# Shaping a minibinder against a bacterial HEAT repeat protein

The target is a bacterial HEAT repeat protein, or possibly one domain of it. The site lies mainly along its helices, facing a 90-residue binder with three helices of its own.

Target sequence: MSNSEIWIRRLGDPAPQVRWEAIRQLEMIGDPVVLGPLAVVFAADPDPALRAFAQQVGKSIYYAAIRRTTETRQASAEERQKAADILAQAQARKQKRR

Starting binder: NFAEILALFALFAQLSSEGFSDFMHEIVTGWDEINEELEDEDEDDDEDDDDDDDDDDDERERRRAARLEALQREFLRRLKRKLLAKLRSQ

Co-folded model of the target and the binder:
């Protein structure tokens, strides 16, 4: 029952409404396997709004997965530390002002 | 060809778990670098204010859009190269 494959294919649909809905559905599924396809949408979709949405959704999915890794007992201590380092780097970027 | 590039990137699901993690981090790091480059550029350009504002806002927006498109093209090229290299090493 993985819906990700169907929605990944729909990211290539000619109708922008279909591509938008696909991105929304991938966000709700939250499976990190979709980051590659979303990076392609960011880089190559003809619609600038869809490019921006793909980036937003991709980052949301990625950092949710990283947070889960820091919280799960099924991950090794090394995996948890790497995930914590990634989150710390992301927080430092948000606090940077220029 | 958008559909072909999309199908190619679906292949990253065949990466090892370590290769998959590395590839995801590369994507997100690339997004952050692009956003920072665009924001830094805006901050540096705000010192010039003696002129009439004829079409400066429109020209600035076109220049920013062109830069973003160039960064997006390079981002995709880099990711494609990295993905193929990782698939080859498996």
């Amino acid at each position: 029952m993985s819906n990700s494959e169907i929605w990944i294919r729909r990211l290539g649909d000619p109708a922008p409404q279909v591509r938008w809905e696909a991105i929304r559905q991938l966000e709700m599924i939250g499976d990190p396997v979709v980051l590659g396809p979303l990076a392609v949408v960011f880089a190559a979709d003809p619609d600038p709004a869809l490019r921006a949405f793909a980036q937003q959704v991709g980052k949301s999915i990625y950092y949710a997965a990283i947070r889960r890794t820091t919280e799960t007992r099924q991950a090794s201590a090394e995996e948890r530390q790497k995930a914590a380092d990634i989150l710390a780097q992301a927080q430092a970027r948000k606090q940077k002002r220029r | 060809n958008f559909a072909e590039i999309l199908a190619l990137f679906a292949l990253f699901a065949q990466l090892s778990s370590e290769g998959f993690s590395d590839f995801m981090h590369e994507i997100v790091t690339g997004w952050d670098e692009i956003n920072e480059e665009l924001e830094d550029e805006d901050e540096d350009d705000d010192e010039d204010d003696d002129d009439d504002d004829d079409d400066d806002d429109d020209e600035r927006e076109r220049r920013r859009a062109a830069r973003l498109e160039a960064l997006q093209r390079e981002f995709l090229r880099r990711l494609k190269r990295k993905l193929l290299a990782k698939l080859r090493s498996q």

All structures and binding outcomes here come from computation, and none has been measured. Each mutant of the binder is made from the best design so far and compared with it.

## The binder's first helix and the start of its second

Does F2A+E69S improve recognition of the target? Binder Phe2 rests on target Gly12, while binder Glu69 grazes target Arg51. No, predicted recognition is about the same, and neither mutation is kept. Ala2 still reaches target Gly12 and Ser69 has no lasting contact, suggesting that the original side chains add little in this pose.

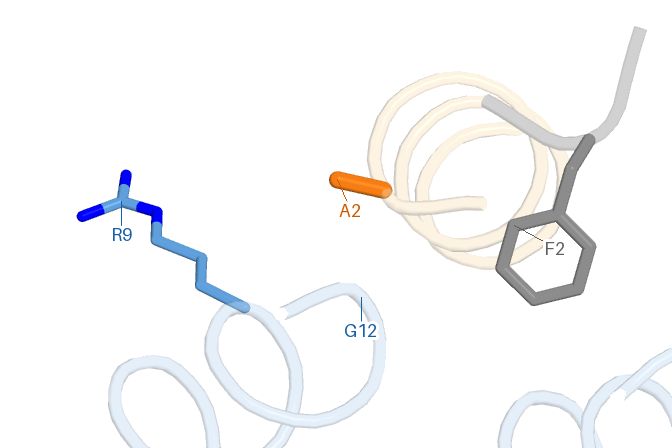
F2A near target Arg9 and Gly12, with the old binder laid onto the new pose, the old side chain gray, the new one orange and target residues blue. These views use one predicted model apiece and draw its polar contacts as dashes; the text goes by what most predictions agree on, which may be fewer bonds.

Binder Phe20 lies against target Pro32 and Val33. Which binds more strongly, F20Y or the starting design? The mutant is predicted to be stronger and is carried forward. Tyr20 hydrogen-bonds to the target backbone at Val33, Leu35 and Gly36, so its hydroxyl probably anchors the ring. Binder Phe2 also gains target Arg19 and Pro46.

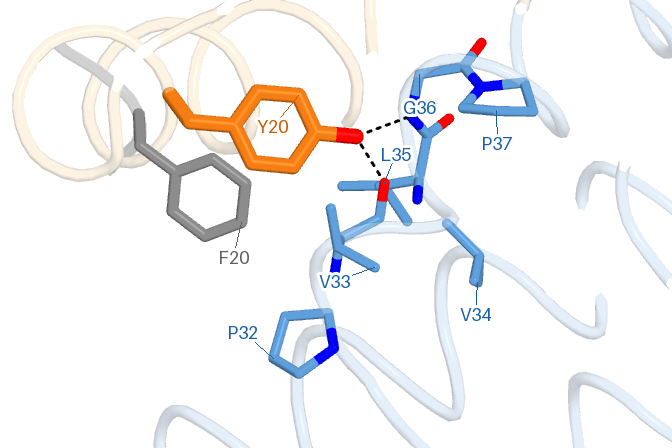
F20Y beside target residues Pro32 through Pro37.

## Around target Phe42, Lys59 and Tyr62

Binder Trp31 spans target Leu35, Ala39, Phe42, Gln55, Gly58 and Lys59. What does W31N do to affinity? Predicted affinity falls sharply. The mutant cannot be placed reliably on the target, plausibly because a small polar amide cannot cover the surface that the broad indole does.

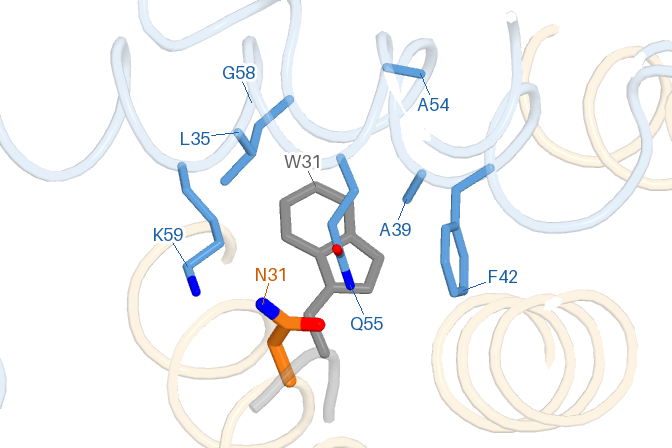
W31N laid onto the earlier pose, near target Ala39, Phe42, Gln55 and Lys59.

Does W31F+Q72L impair binding? Besides that tryptophan, it replaces binder Gln72, which hydrogen-bonds to target Arg51 and the backbone of target Phe42. Yes, modelled binding is severely impaired. Phe31 retains most of the tryptophan's partners, while Leu72 meets target Phe42 and Ala43 without hydrogen bonds. The smaller ring, the missing amide or both could be responsible.

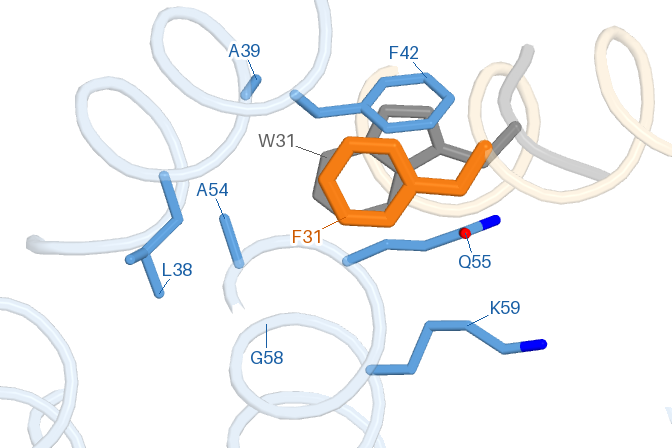
W31F among target Ala39, Phe42, Gln55, Gly58 and Lys59.

Binder Ile5 touches target Val40 and Ala44, and binder Asp32 pairs with target Lys59 beside Arg93. Is I5G+D32E an upgrade or a downgrade? It is a predicted upgrade, and both mutations stay. The longer Glu32 adds a hydrogen bond to target Tyr63 and a salt bridge to target Arg97. Gly5 gives up most of its contact as binder Phe2 settles onto target Val40, Val41 and Ala44. Either the extra reach or the freed space may help.

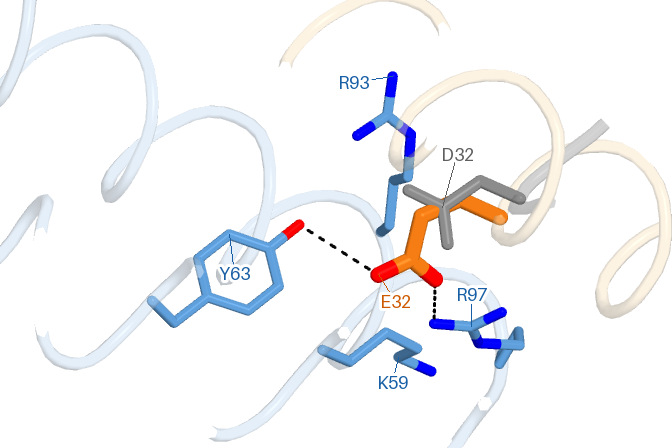
D32E with target Lys59, Tyr63, Arg93 and Arg97.

Does N35D+D45I confer better recognition? Binder Asn35 hydrogen-bonds to target Gln55, whereas Asp45, in a binder loop, has no regular target partner. Yes, computed recognition improves, and the pair is adopted. Asp35 keeps that hydrogen bond and adds a salt bridge to target Lys59. Since Ile45 remains unengaged, the new charge pair is the likelier cause, though it is not tested alone.

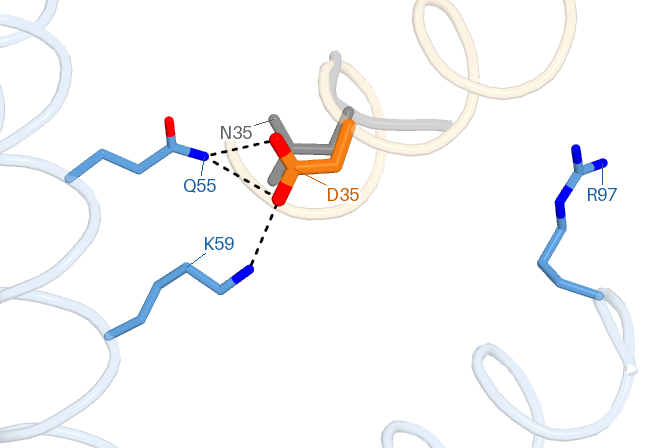
N35D with target Gln55, Lys59 and Arg97.

Binder Met24 contacts target Pro32, Leu35 and Tyr62, and binder Val28 sits against target Tyr62 and Tyr63. How does M24A+V28I rank against the best design so far? It is predicted to bind far more weakly. Ala24 reaches only target Tyr62, and Ile28 trades target Tyr63 for Lys59. Lost nonpolar coverage and an awkward fit may both contribute.

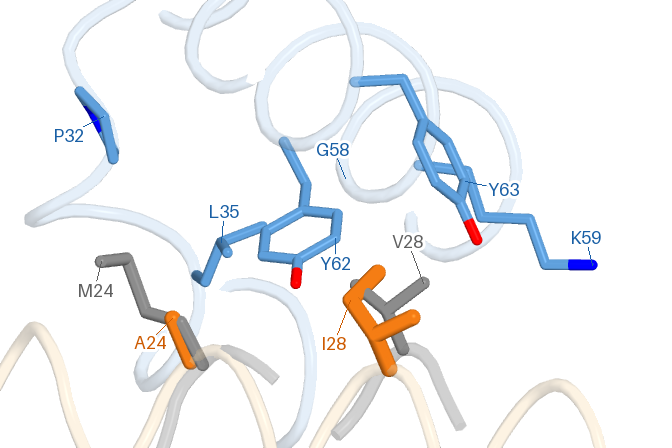
M24A+V28I near target Pro32, Leu35, Lys59, Tyr62 and Tyr63.

## The flanks of the site

Binder Phe9 covers target Ile8, Leu11, Pro37 and Val40. How does F9M affect affinity? Computed affinity decreases. Met9 loses target Ile8, suggesting that a flexible chain fills this hydrophobic patch less well than a flat ring.

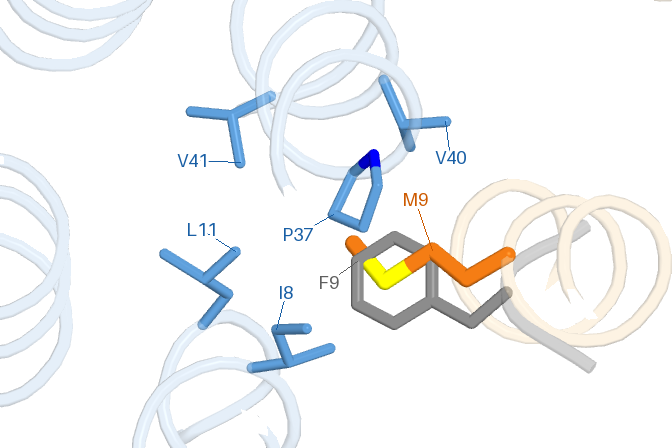
F9M against target Ile8, Leu11, Pro37 and Val40.

Binder His25 hydrogen-bonds to target Tyr62 and leans on target Ile86, while binder Asp40 makes no consistent contact. Does H25K+D40Q harm binding? Yes, predicted binding suffers. Lys25 only brushes the tyrosine, Gln40 finds no partner, and binder Glu32 and Glu36 lose their salt bridges. Lysine may be a poor substitute for a compact, hydrogen-bonding ring.

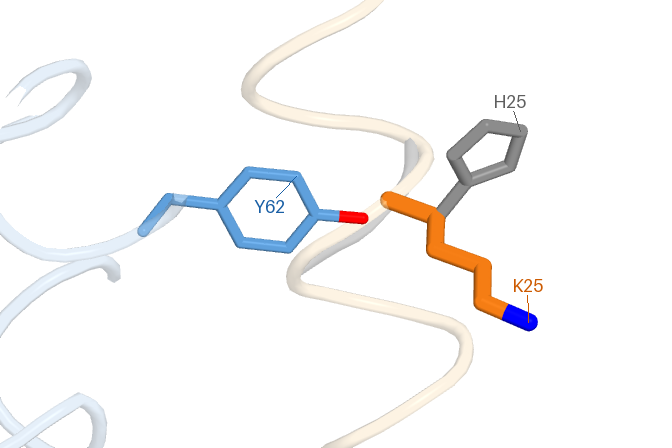
H25K beside target Tyr62, with the old binder laid onto the new pose.

Is L6E+D40E a step up or down? Binder Leu6 touches target Gly12, and binder Asp40 again has no partner. It is a step down in modelled binding. Neither glutamate engages the target, and binder Phe2 loses target Arg19, Asp45 and Pro46. A charge in place of leucine may unsettle this end of the helix.

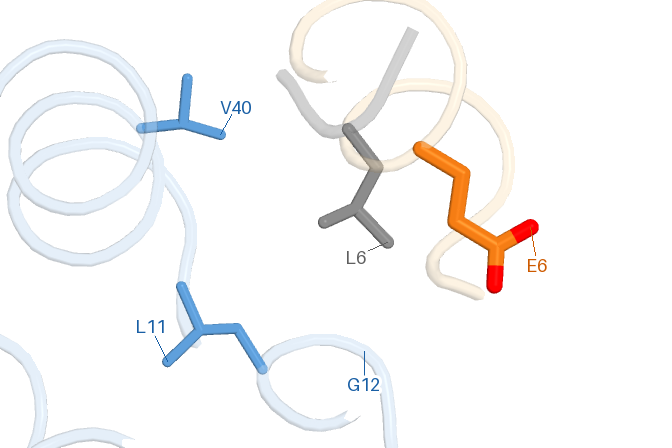
L6E near target Leu11, Gly12 and Val40.

Binder Glu36 pairs with target Arg93, and binder Gln72 holds target Phe42 and Arg51. Does E36D+Q72T improve recognition? No, predicted recognition is much worse. Asp36 bridges target Arg93 and Arg97, although binder Glu39 loses its bridge to the latter. Thr72 touches target Phe42 and Ala43 but seems too short for glutamine's hydrogen bonds, a plausible part of the cost.

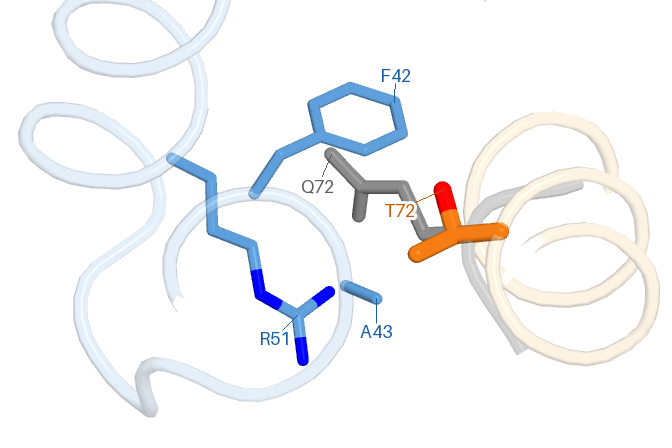
Q72T with target Phe42, Ala43 and Arg51.

Binder Phe12 lies over target Gly36, Pro37 and Val40, while binder Glu32 engages target Lys59, Tyr63 and Arg93. Which binds more strongly, F12V+E32A or the best design so far? The existing design does, by prediction. Val12 falls out of contact, and Ala32 keeps only target Arg93. Either shortened side chain could explain the loss.

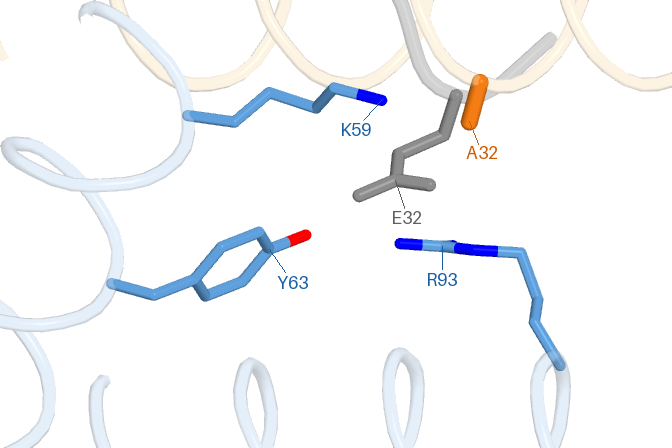
E32A with target Lys59, Tyr63 and Arg93.

Binder Phe2 now nestles among target Arg19, Val40, Val41, Ala44, Asp45 and Pro46. What is the effect of F2H? Expected affinity drops. His2 leaves this pocket and hydrogen-bonds to the backbone of target Gly12. Why was alanine tolerated earlier? Phe2 then touched only that glycine, so there was probably less to lose.

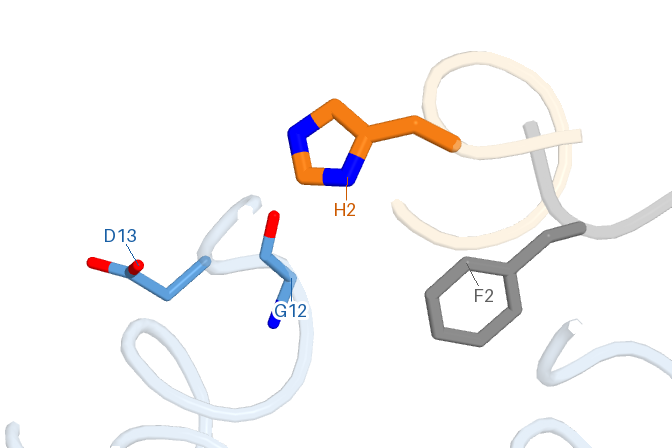
F2H near target Gly12 and Asp13, with the old binder laid onto the new pose.

## Along the binder's second and third helices

Binder Val28 adjoins target Tyr62 and Tyr63, and binder Ile34 rests on target Phe42. Does V28R+I34K impair binding? Yes, predicted binding deteriorates greatly. No dependable pose emerges, perhaps because long, positively charged side chains are costly to bury at these positions.

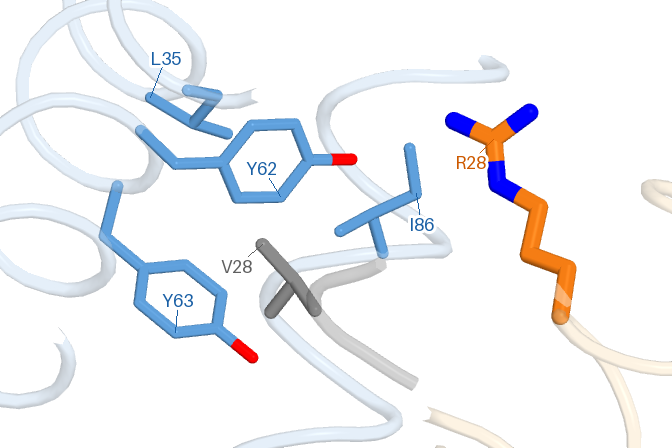
V28R laid onto the earlier pose, near target Leu35, Tyr62, Tyr63 and Ile86.

F2R+Q72N changes both the binder's pocket-filling Phe2 and its link to target Phe42 and Arg51. Is it an upgrade or a downgrade? It is a large predicted downgrade. Arg2 abandons the pocket for the backbone of target Gly12. Asn72 retains an amide yet loses the hydrogen bonds, suggesting that reach matters as well as chemistry. The two effects cannot be separated here.

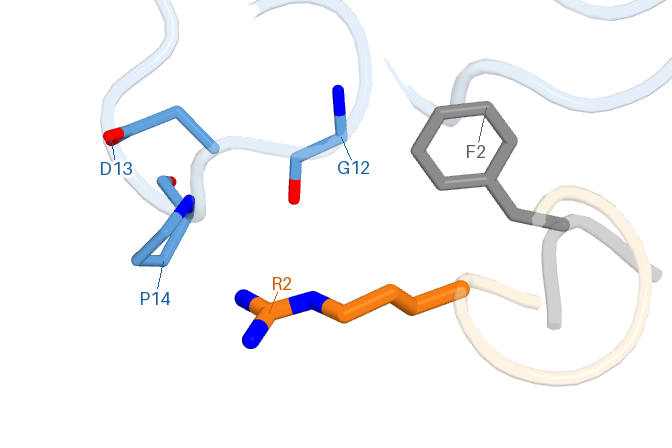
F2R near target Gly12, Asp13 and Pro14, with the old binder laid onto the new pose.

Binder Ile27 contacts target Leu35 and Ala39, and binder Glu32 bonds to target Lys59 and Tyr63. Does I27A+E32L give better recognition? No, modelled recognition worsens drastically. Ala27 no longer reaches the target, Leu32 merely leans on target Lys59, and binder Met24 and His25 lose their hold on target Tyr62. The helix may be less well seated.

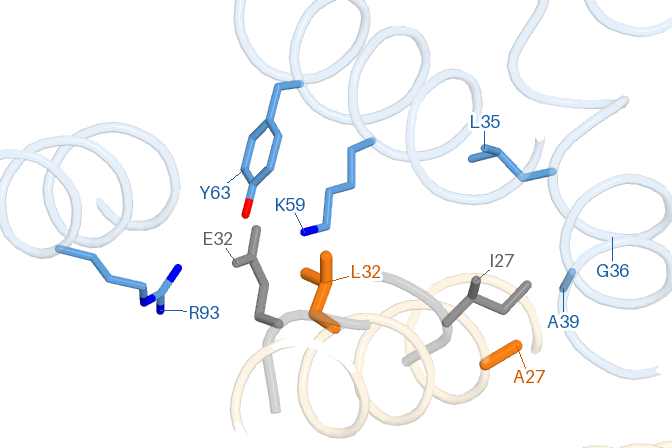
I27A+E32L near target Leu35, Ala39, Lys59 and Tyr63.

How does E32L alone rank, replacing that same partner of target Lys59 and Tyr63? The two designs look equivalent in predicted binding, so Glu32 stays. Leu32 touches only target Arg93, implying that the glutamate's polar bonds are dispensable here. That points to I27A, alone or in combination, as the source of the preceding loss.

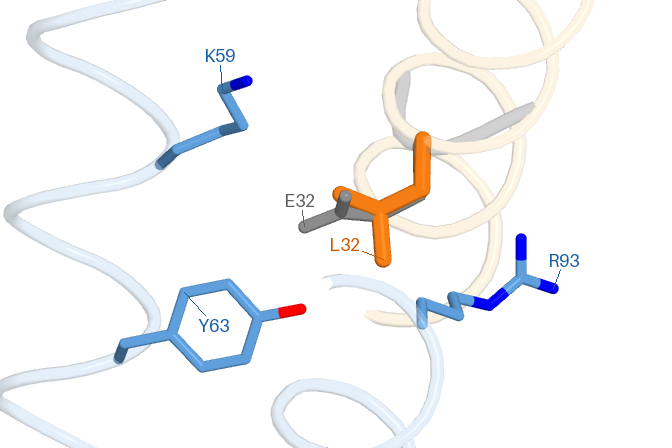
E32L with target Lys59, Tyr63 and Arg93.

What happens to affinity when V28F replaces the binder's valine beside target Tyr62 and Tyr63? It is predicted to decrease. Phe28 meets target Lys59, Tyr62 and Ala90, but both it and binder Glu32 lose target Tyr63. The ring is probably too bulky for the valine's niche.

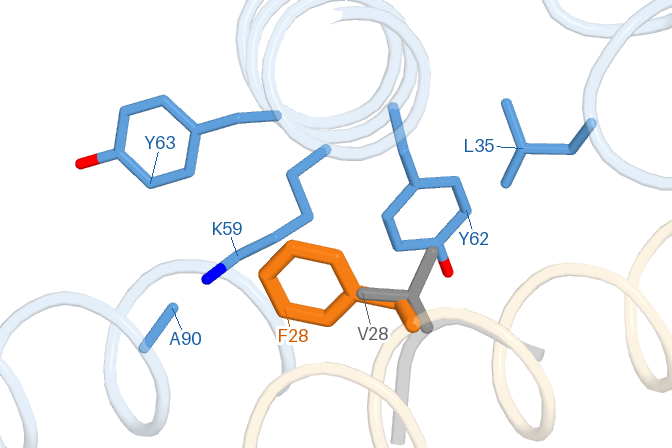
V28F among target Lys59, Tyr62, Tyr63 and Ala90.

Binder Glu39 forms a salt bridge with target Arg97, and binder Phe75 presses on target Ala39 and Phe42. Does E39R+F75H compromise binding? Yes, computed binding is far weaker. Arg39 puts a positive charge near target Arg97, while His75 hardly reaches target Phe42. Repulsion and lost hydrophobic packing are both plausible causes.

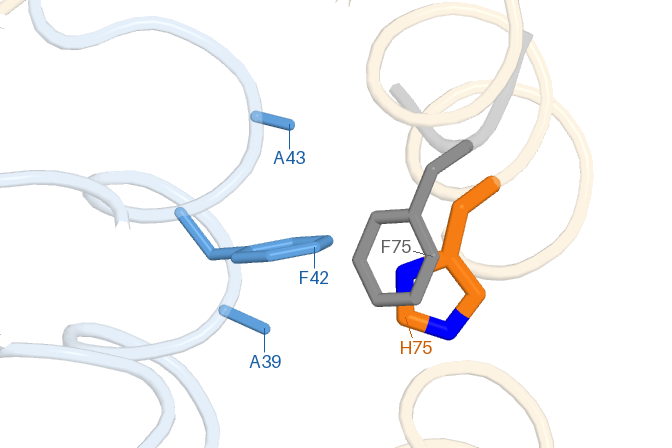
F75H beside target Ala39, Phe42 and Ala43.

## The whole interface

The best design overall carries I5G+F20Y+D32E+N35D+D45I and is predicted to bind far better than the starting binder.

Final sequence: NFAEGLALFALFAQLSSEGYSDFMHEIVTGWEEIDEELEDEDEDIDEDDDDDDDDDDDERERRRAARLEALQREFLRRLKRKLLAKLRSQ

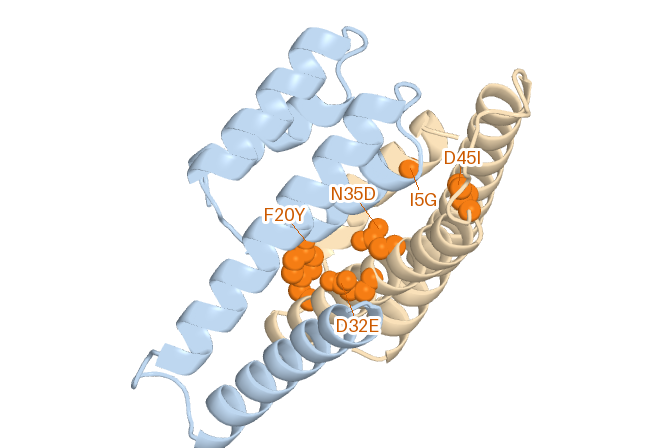
The final complex, with the target pale blue, the binder pale orange and side chains that differ from the start as orange spheres.

So what does this target want from a binder? The predictions favor a closely fitted hydrophobic center, with a broad tryptophan at binder position 31, a compact valine at 28 and isoleucine at 27. On the first helix they favor phenylalanine at 9, and at 2 once it occupies its pocket. Binder Leu6, Phe12, Met24, Ile34 and Phe75 extend this nonpolar face, although their support comes only from paired mutations.

Around that center, the predictions favor polar groups with the reach to meet the target backbone: binder Tyr20 and probably Gln72. Acidic side chains at binder positions 35, 36 and 39 appear to suit target Lys59, Arg93 and Arg97, while position 32 also accepts leucine. The changes to avoid, on these predictions, are shrinking or charging the central nonpolar residues, crowding position 28, shortening Gln72 and placing positive charge opposite the target's basic side chains.